# Nanobody variants against a bacterial RidA family protein

The target is a bacterial RidA family protein: MDAITRYEIHEGWAHAGMVAAGGLVFVSYCVGRTTGTTTEQVHGALDTLEARLATIGLSLTHVVQVDALFADIWEIPAMEAVFRERFTAGYPARKSIQTAFAHEGLRFQLDAVAHRGVAAP

The starting nanobody, numbered sequentially rather than by an antibody scheme, is: QVQLVETGGGLVQPGGSLRLSCTASGFTILLYYMNWVRQAPGKGLEWLSLINPPNGSTSYADSVKGRFTISRDNAKNTLYLQMNSLQPDDTAVYFCARASPHGPADTPEFFEHWGQGTQVTVSS

Folding the sequences together gives this model.
Amino acid sequence: MDAITRYEIHEGWAHAGMVAAGGLVFVSYCVGRTTGTTTEQVHGALDTLEARLATIGLSLTHVVQVDALFADIWEIPAMEAVFRERFTAGYPARKSIQTAFAHEGLRFQLDAVAHRGVAAP
Amino acid sequence: QVQLVETGGGLVQPGGSLRLSCTASGFTILLYYMNWVRQAPGKGLEWLSLINPPNGSTSYADSVKGRFTISRDNAKNTLYLQMNSLQPDDTAVYFCARASPHGPADTPEFFEHWGQGTQVTVSS
Repeated sequence: MDAITRYEIHEGWAHAGMVAAGGLVFVSYCVGRTTGTTTEQVHGALDTLEARLATIGLSLTHVVQVDALFADIWEIPAMEAVFRERFTAGYPARKSIQTAFAHEGLRFQLDAVAHRGVAAP
Repeated sequence: QVQLVETGGGLVQPGGSLRLSCTASGFTILLYYMNWVRQAPGKGLEWLSLINPPNGSTSYADSVKGRFTISRDNAKNTLYLQMNSLQPDDTAVYFCARASPHGPADTPEFFEHWGQGTQVTVSS
């Protein structure tokens, strides 16, 4: 598997939504709405991730890494509660950081890496 | 080719109800944030509501919460807006729109596909 495949290309923003290489799929940042609680925004970001992966036949079960970005790092427990609900076949590797966002009202954003293989027994 | 077509607009008396429909072709609405937006005469765009992919969670602007209900029929690839208790200030052109996966789900400047709009007029 030497080919690089790019999905959801946006020429105006010089951005690919997903890039597949070597059995891995790198998913560009995922956000939901710019309003609501951190819990609601975590669900929204995961809904974006799930929908994007579905366009290439993958699901949250294929996710192996998540970088989680917070407006307020003290809200990691709220994200963890959502992750327990949504990652039913095992948790991804994770990094969590606090940062400023380009969109007013965002409290949470993620990016992810998925693997095209089946989950281990 | 992505296409969105709104129907169901018209003239209604204050207190009345309308249901708008938006039929999508060229993509599956289940996999996208789908939105309703309106533009009243002489005003800018006002975001009203969205529905999340794929689980169908919904969100509403405060101005319409409790009166408007967004829904979809995935088999018909159709988005709906049920509007109840309509008032004259709900008079506007109503658009359905697909959010870009590259931007926030509820920010109209990042919506990549729009319908032509349908006129709703509320007057006695």

All structures and outcomes here come from a computer model and its rating of the interface, not from laboratory measurement.

We begin in the binder's CDR2 with Pro54Leu, where the proline rests against the target's Glu50. Predicted binding is much stronger, and this mutant becomes the working design. Leucine keeps the Glu50 contact and also reaches the target's Ala51, while the binder's Pro53 settles against target Asp47. Some CDR3 contacts shift too. A longer nonpolar side chain probably covers this stretch of helix more fully.

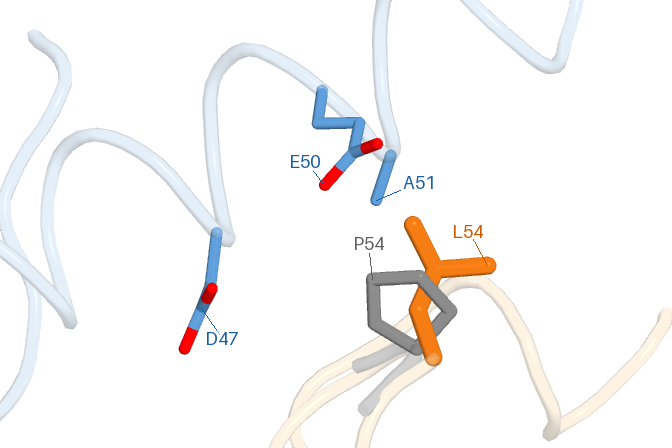
Pro54Leu, with the old side chain in gray, the new one in orange, and the target's Asp47, Glu50 and Ala51 in blue. Each close-up shows one of several predicted models, with close polar atoms joined by dashes; only those that persist from model to model count as bonds in the text.

In CDR1, Leu31Arg replaces a leucine that lies against Ala51 and Thr55 on the target's helix. The mutant ranks far worse and is set aside. The model cannot place it with confidence, so we have no new contacts to read. Perhaps a long, charged side chain is a poor match for this small, uncharged patch.

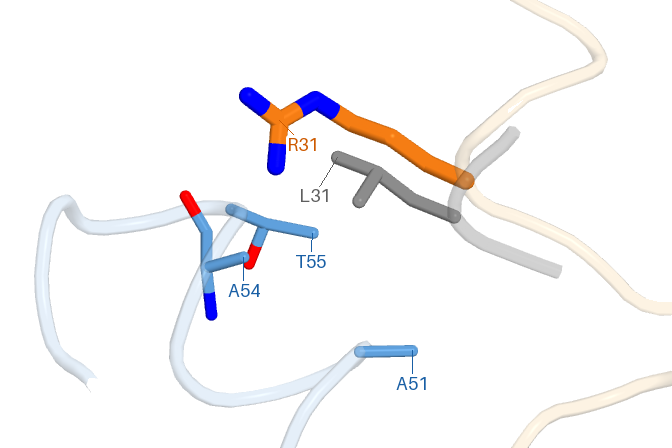
Leu31Arg beside the target's Ala51, Ala54 and Thr55.

Back in CDR2, Asn55Arg changes an asparagine that hydrogen-bonds to the target's Asp47. The modelled interface improves, and the change joins Leu54 in the working design. Arginine forms a salt bridge with Asp47 and extends to the target's His43 and Arg86. Pairing with the acid, along with the extra reach, apparently outweighs the cost of approaching another positive charge.

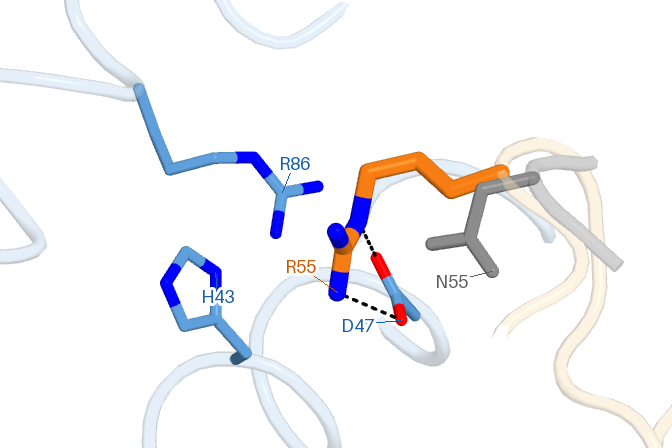
Asn55Arg with the target's His43, Asp47 and Arg86.

Ser59Asp, also in CDR2, alters a serine that touches the target's Arg33 and hydrogen-bonds to it. The ranking is essentially unchanged, so serine stays. Aspartate still lies against Arg33, but the hydrogen bond goes and no salt bridge replaces it. Opposite charges, it seems, need a suitable geometry as well as proximity.

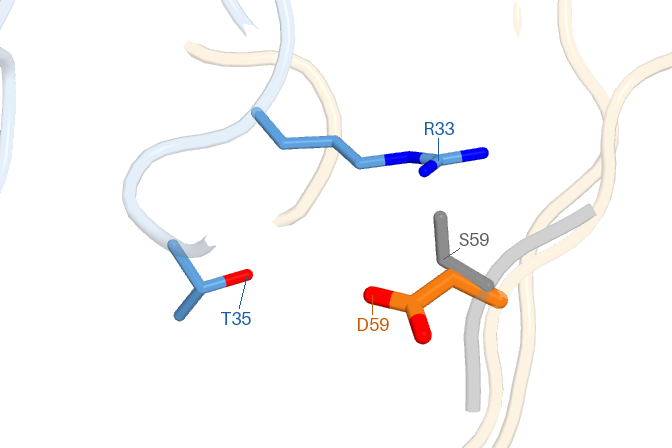
Ser59Asp near the target's Arg33 and Thr35.

Now consider Tyr33Leu in CDR1. The tyrosine sits against the target's Gly32 and hydrogen-bonds to the backbone of target Gly44. This mutant is predicted to bind far worse, and tyrosine is retained. Leucine makes no consistent contact with the target, and the binder's Asn52 loses its hydrogen bond to target Asp47. Glycines leave backbone exposed, and leucine presumably lacks both the length and the hydroxyl to make use of it.

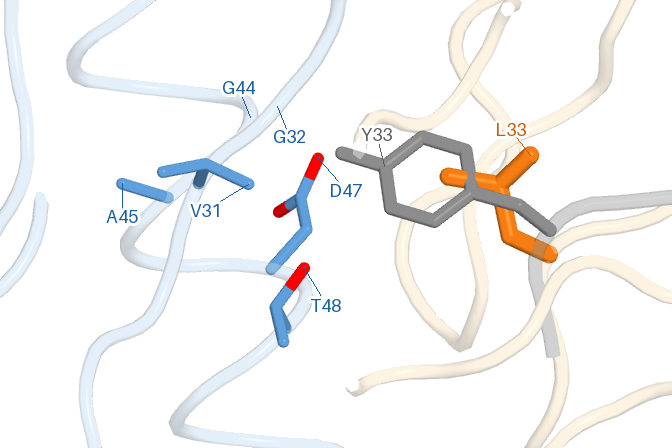
Tyr33Leu among target residues including Gly32, Gly44 and Asp47.

Pro101Thr takes us to CDR3, where the proline contacts the target's Glu8 and hydrogen-bonds through its backbone to target Arg52. By the score the two designs are about level, and proline remains. Threonine preserves the backbone bond and adds a hydrogen bond to Glu8. That polar contact may simply be an even trade for the proline's packing.

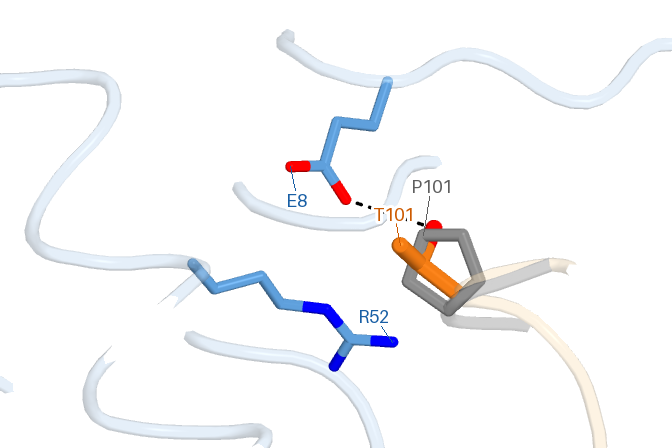
Pro101Thr with the target's Glu8 and Arg52.

With Asn52Ser, we shorten a CDR2 residue that hydrogen-bonds to the target's Asp47. The mutant is superior by the score, so the working design now carries Ser52, Leu54 and Arg55. Serine keeps the hydrogen bond and also fits closely against Asp47, although binder Leu54 parts from target Ala51, and binder Arg55 no longer presses on target Arg86. A small hydroxyl side chain likely lets the loop sit more comfortably around the acid.

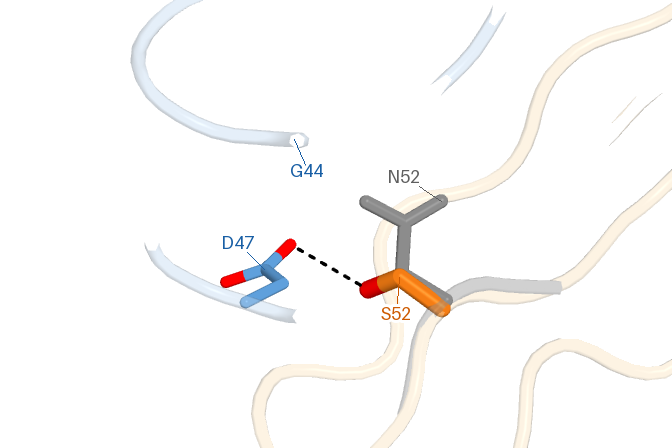
Asn52Ser beside the target's Gly44 and Asp47.

Phe110Pro replaces a CDR3 ring that leans on the target's Trp13 and His103. Predicted binding is weaker, and the change is dropped. Proline has no lasting contact with the target, though the binder's Pro104 picks up target Val31. The cause could be the missing packing or proline's constraint on the backbone, and this mutant alone cannot separate them.

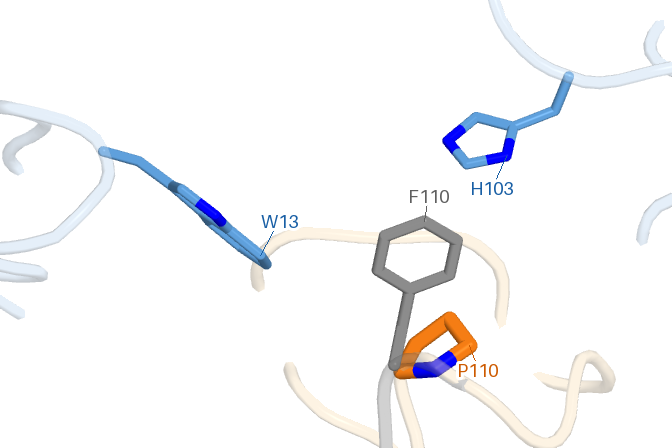
Phe110Pro with the target's Trp13 and His103.

Arg55Asn restores the starting residue, this time alongside binder Ser52. In the working design, the arginine lies against the target's His43 and Asp47 and forms a salt bridge with the latter. The modelled interface deteriorates sharply, so arginine stays. Asparagine hydrogen-bonds to Asp47, but Ser52 loses its hold on that residue. The loss exceeds the earlier gain from arginine, which suggests that the serine's benefit depends on its neighbor.

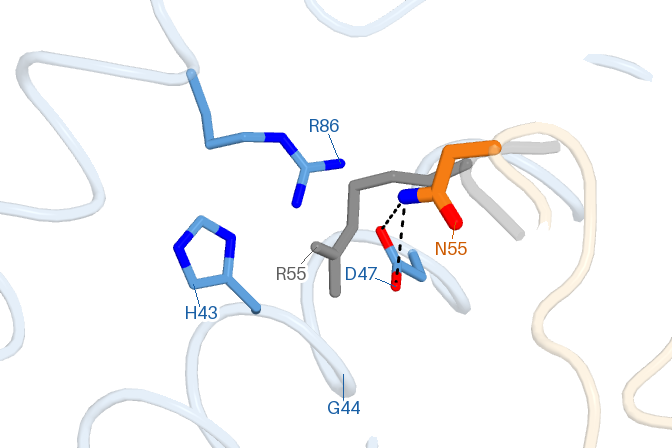
Arg55Asn near the target's His43, Gly44, Asp47 and Arg86.

At the same position, Arg55Pro puts a rigid ring in place of the arginine that meets target His43 and Asp47. This mutant is far inferior by the score and is not kept. Proline only grazes Asp47. The binder's Ser52 retains its hydrogen bond here, so losing the arginine's charge and reach is the likely explanation, perhaps with some backbone strain.

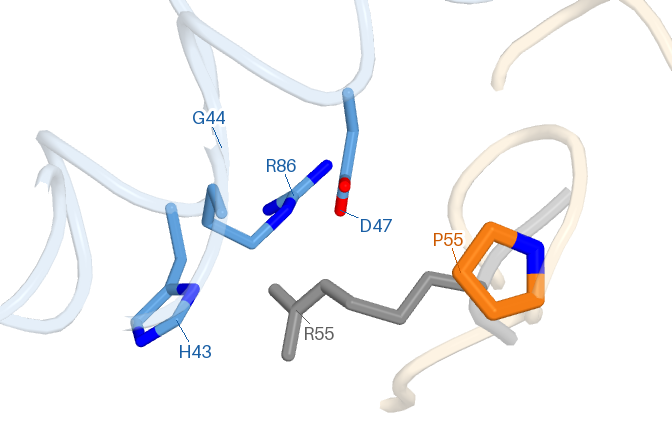
Arg55Pro with the target's His43, Gly44, Asp47 and Arg86.

Ser52Glu swaps the serine that hydrogen-bonds to target Asp47 for a longer, acidic residue. It ranks much worse than the working design, which keeps serine. Glutamate brings a negative charge close to Asp47, and the hydrogen bond disappears. Binder Tyr33 also lifts off target Gly32, and binder Arg55 fits less closely against Asp47. Repulsion and crowding probably both contribute.

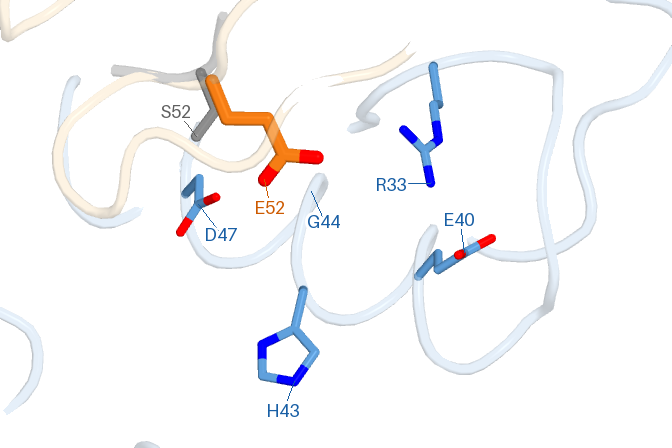
Ser52Glu among target residues including His43, Gly44 and Asp47.

We return to CDR3 for Phe110Asn, which puts a small polar group where the ring meets target Trp13 and His103. Predicted binding hardly moves, and phenylalanine stays. Asparagine merely brushes Trp13, while binder Pro104 again gains target Val31. The ring's packing therefore looks dispensable, which points toward a backbone effect in the earlier proline mutant.

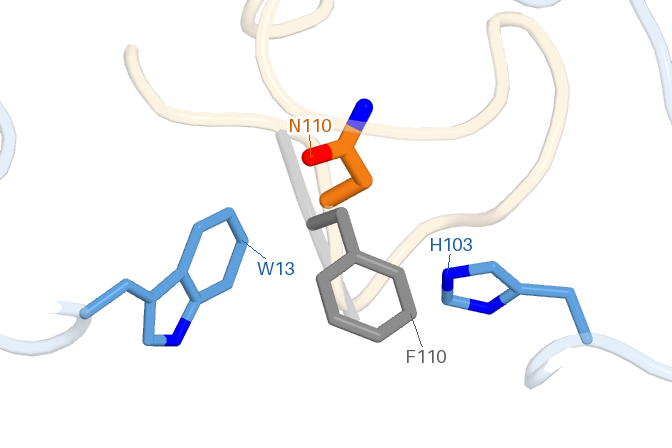
Phe110Asn beside the target's Trp13 and His103.

Asp106Tyr changes a CDR3 aspartate that sits against the target's Arg33 and Thr34, hydrogen-bonding to both the backbone and the side chain of Thr34. The mutant is predicted to bind much worse and is discarded. Its placement is too uncertain for us to describe contacts. A bulky ring plausibly cannot reproduce the bonds that a compact carboxylate makes with this loop.

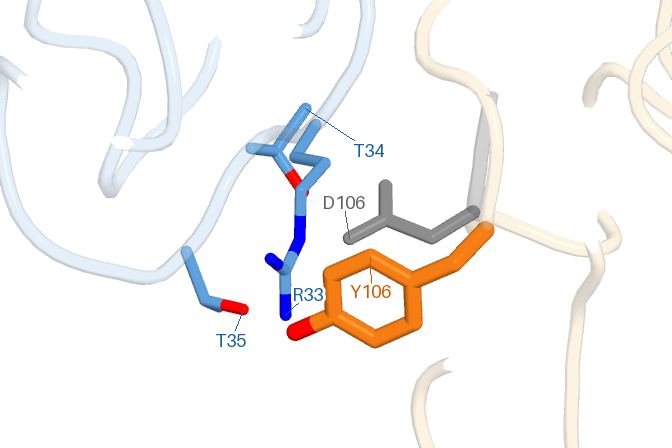
Asp106Tyr with the target's Arg33, Thr34 and Thr35.

Arg55Ile brings a branched, nonpolar side chain to the CDR2 site where arginine contacts target His43 and pairs with target Asp47. Predicted binding is far weaker, leaving the working design as it is. Isoleucine scarcely reaches the target's Asp47 and Arg86, and binder Ser52 disengages from Asp47. Together with asparagine and proline, this suggests that the site calls for length and positive charge.

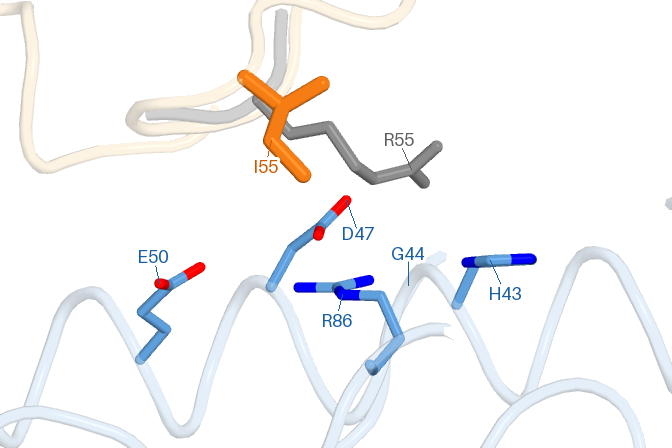
Arg55Ile among target residues including His43, Asp47 and Arg86.

Phe110Met exchanges the CDR3 ring lying on target Trp13 and His103 for a flexible, nonpolar chain. The two rank about equally, and the change is not carried forward. Methionine keeps both contacts, and the binder's Glu112 gains a hydrogen bond to target His10. This position appears to accept quite different side chains, with proline the exception among those tried.

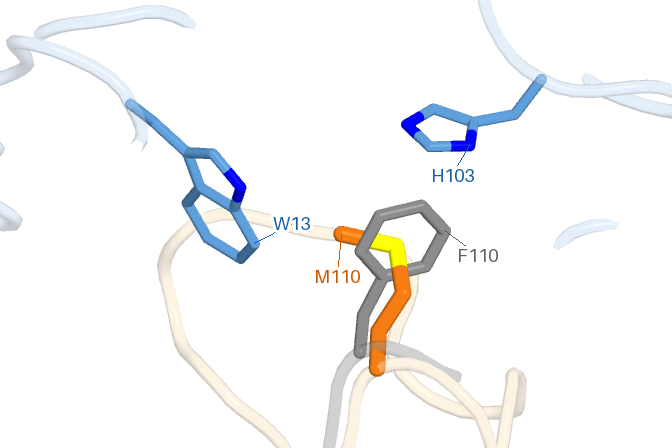
Phe110Met near the target's Trp13 and His103.

In Ser52Lys, a positive residue replaces the CDR2 serine that touches and hydrogen-bonds to target Asp47. The modelled interface deteriorates greatly, and serine is retained. Lysine does form a salt bridge with Asp47, and some contacts appear elsewhere, but the binder's Tyr33, Pro53 and Arg55 lose their packing against target Gly32, Asp47 and His43, respectively. Since long residues of either charge fare badly, limited room is the likely problem.

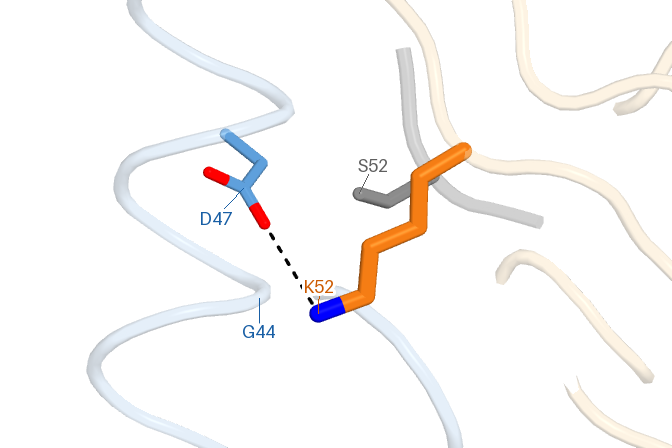
Ser52Lys with the target's Gly44 and Asp47.

Ala105Trp enlarges a CDR3 alanine that nestles against the target's Gly32, with a hydrogen bond joining their backbones. This mutant ranks far worse, so alanine stays. Tryptophan still touches Gly32, but the backbone bond is gone, as is the packing of binder Tyr33 on Gly32 and of binder Ser52 on target Asp47. The large ring probably holds the two backbones apart.

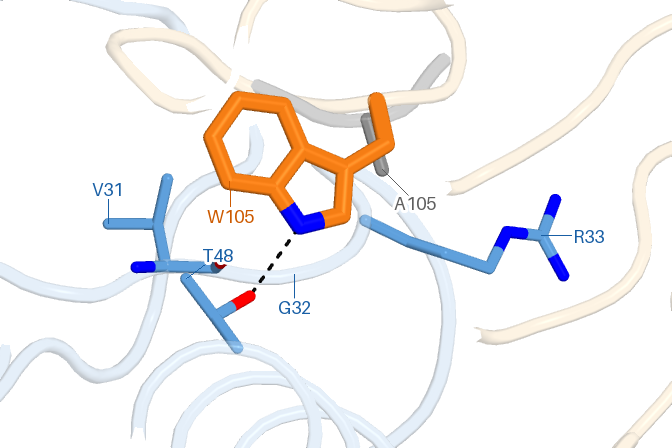
Ala105Trp beside the target's Val31, Gly32, Arg33 and Thr48.

Thr107Ser removes a methyl group from a CDR3 residue that only skims the target's Thr34. Predicted binding is much the same, and threonine remains. Serine makes an equally faint contact, so the methyl group seems to contribute little.

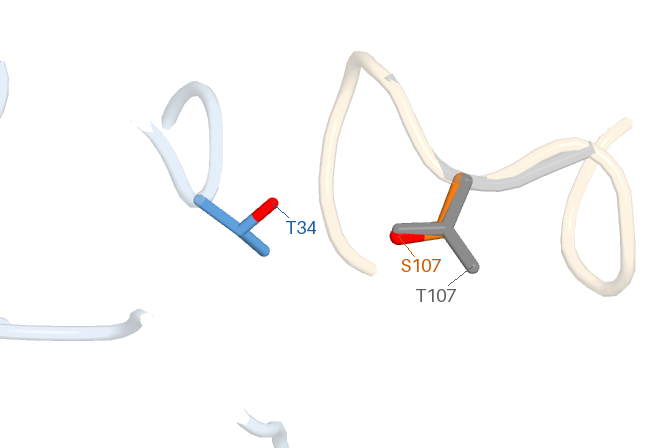
Thr107Ser near the target's Thr34.

The best design overall carries Asn52Ser, Pro54Leu and Asn55Arg, all in CDR2. It is predicted to bind far better than the start, and its interface is modelled with confidence.

Its sequence is: QVQLVETGGGLVQPGGSLRLSCTASGFTILLYYMNWVRQAPGKGLEWLSLISPLRGSTSYADSVKGRFTISRDNAKNTLYLQMNSLQPDDTAVYFCARASPHGPADTPEFFEHWGQGTQVTVSS

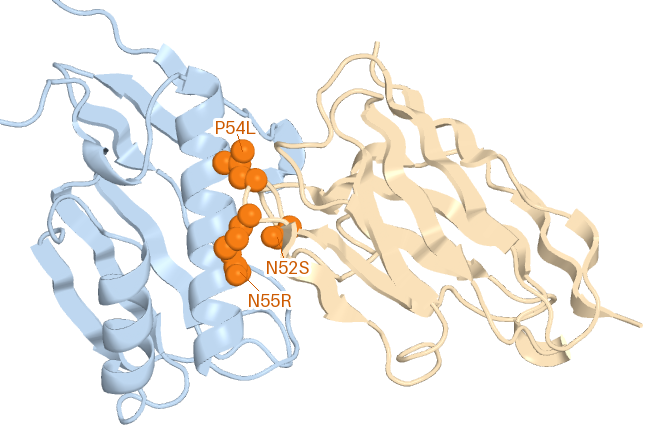
The whole final complex, with the target in pale blue, the binder in pale orange, and the side chains that differ from the start as orange spheres.

So what does this target want from a binder? The predictions favor a CDR2 arranged around the target's Asp47, with a small hydrogen-bonding serine at binder position 52 and an arginine at 55 to supply the salt bridge. Along the same target helix, they prefer leucine to proline at binder position 54 and leucine to arginine at 31. They also favor a tyrosine at binder position 33, able to reach the backbone of target Gly44.

In CDR3, the predictions favor a small residue at 105, whose backbone can meet target Gly32, and an aspartate at 106 to hydrogen-bond with target Thr34. The binder's His102 contacts the target's Glu8, His10, Trp13, His15 and Tyr29, but it is never varied, so its importance is untested. Binder positions 59, 101, 107 and 110 tolerate some substitution without gain. The changes to avoid, by these predictions, are long charged residues at binder position 52, shorter neutral ones at 55, arginine at 31, leucine at 33, bulky rings at 105 or 106, and proline at 110.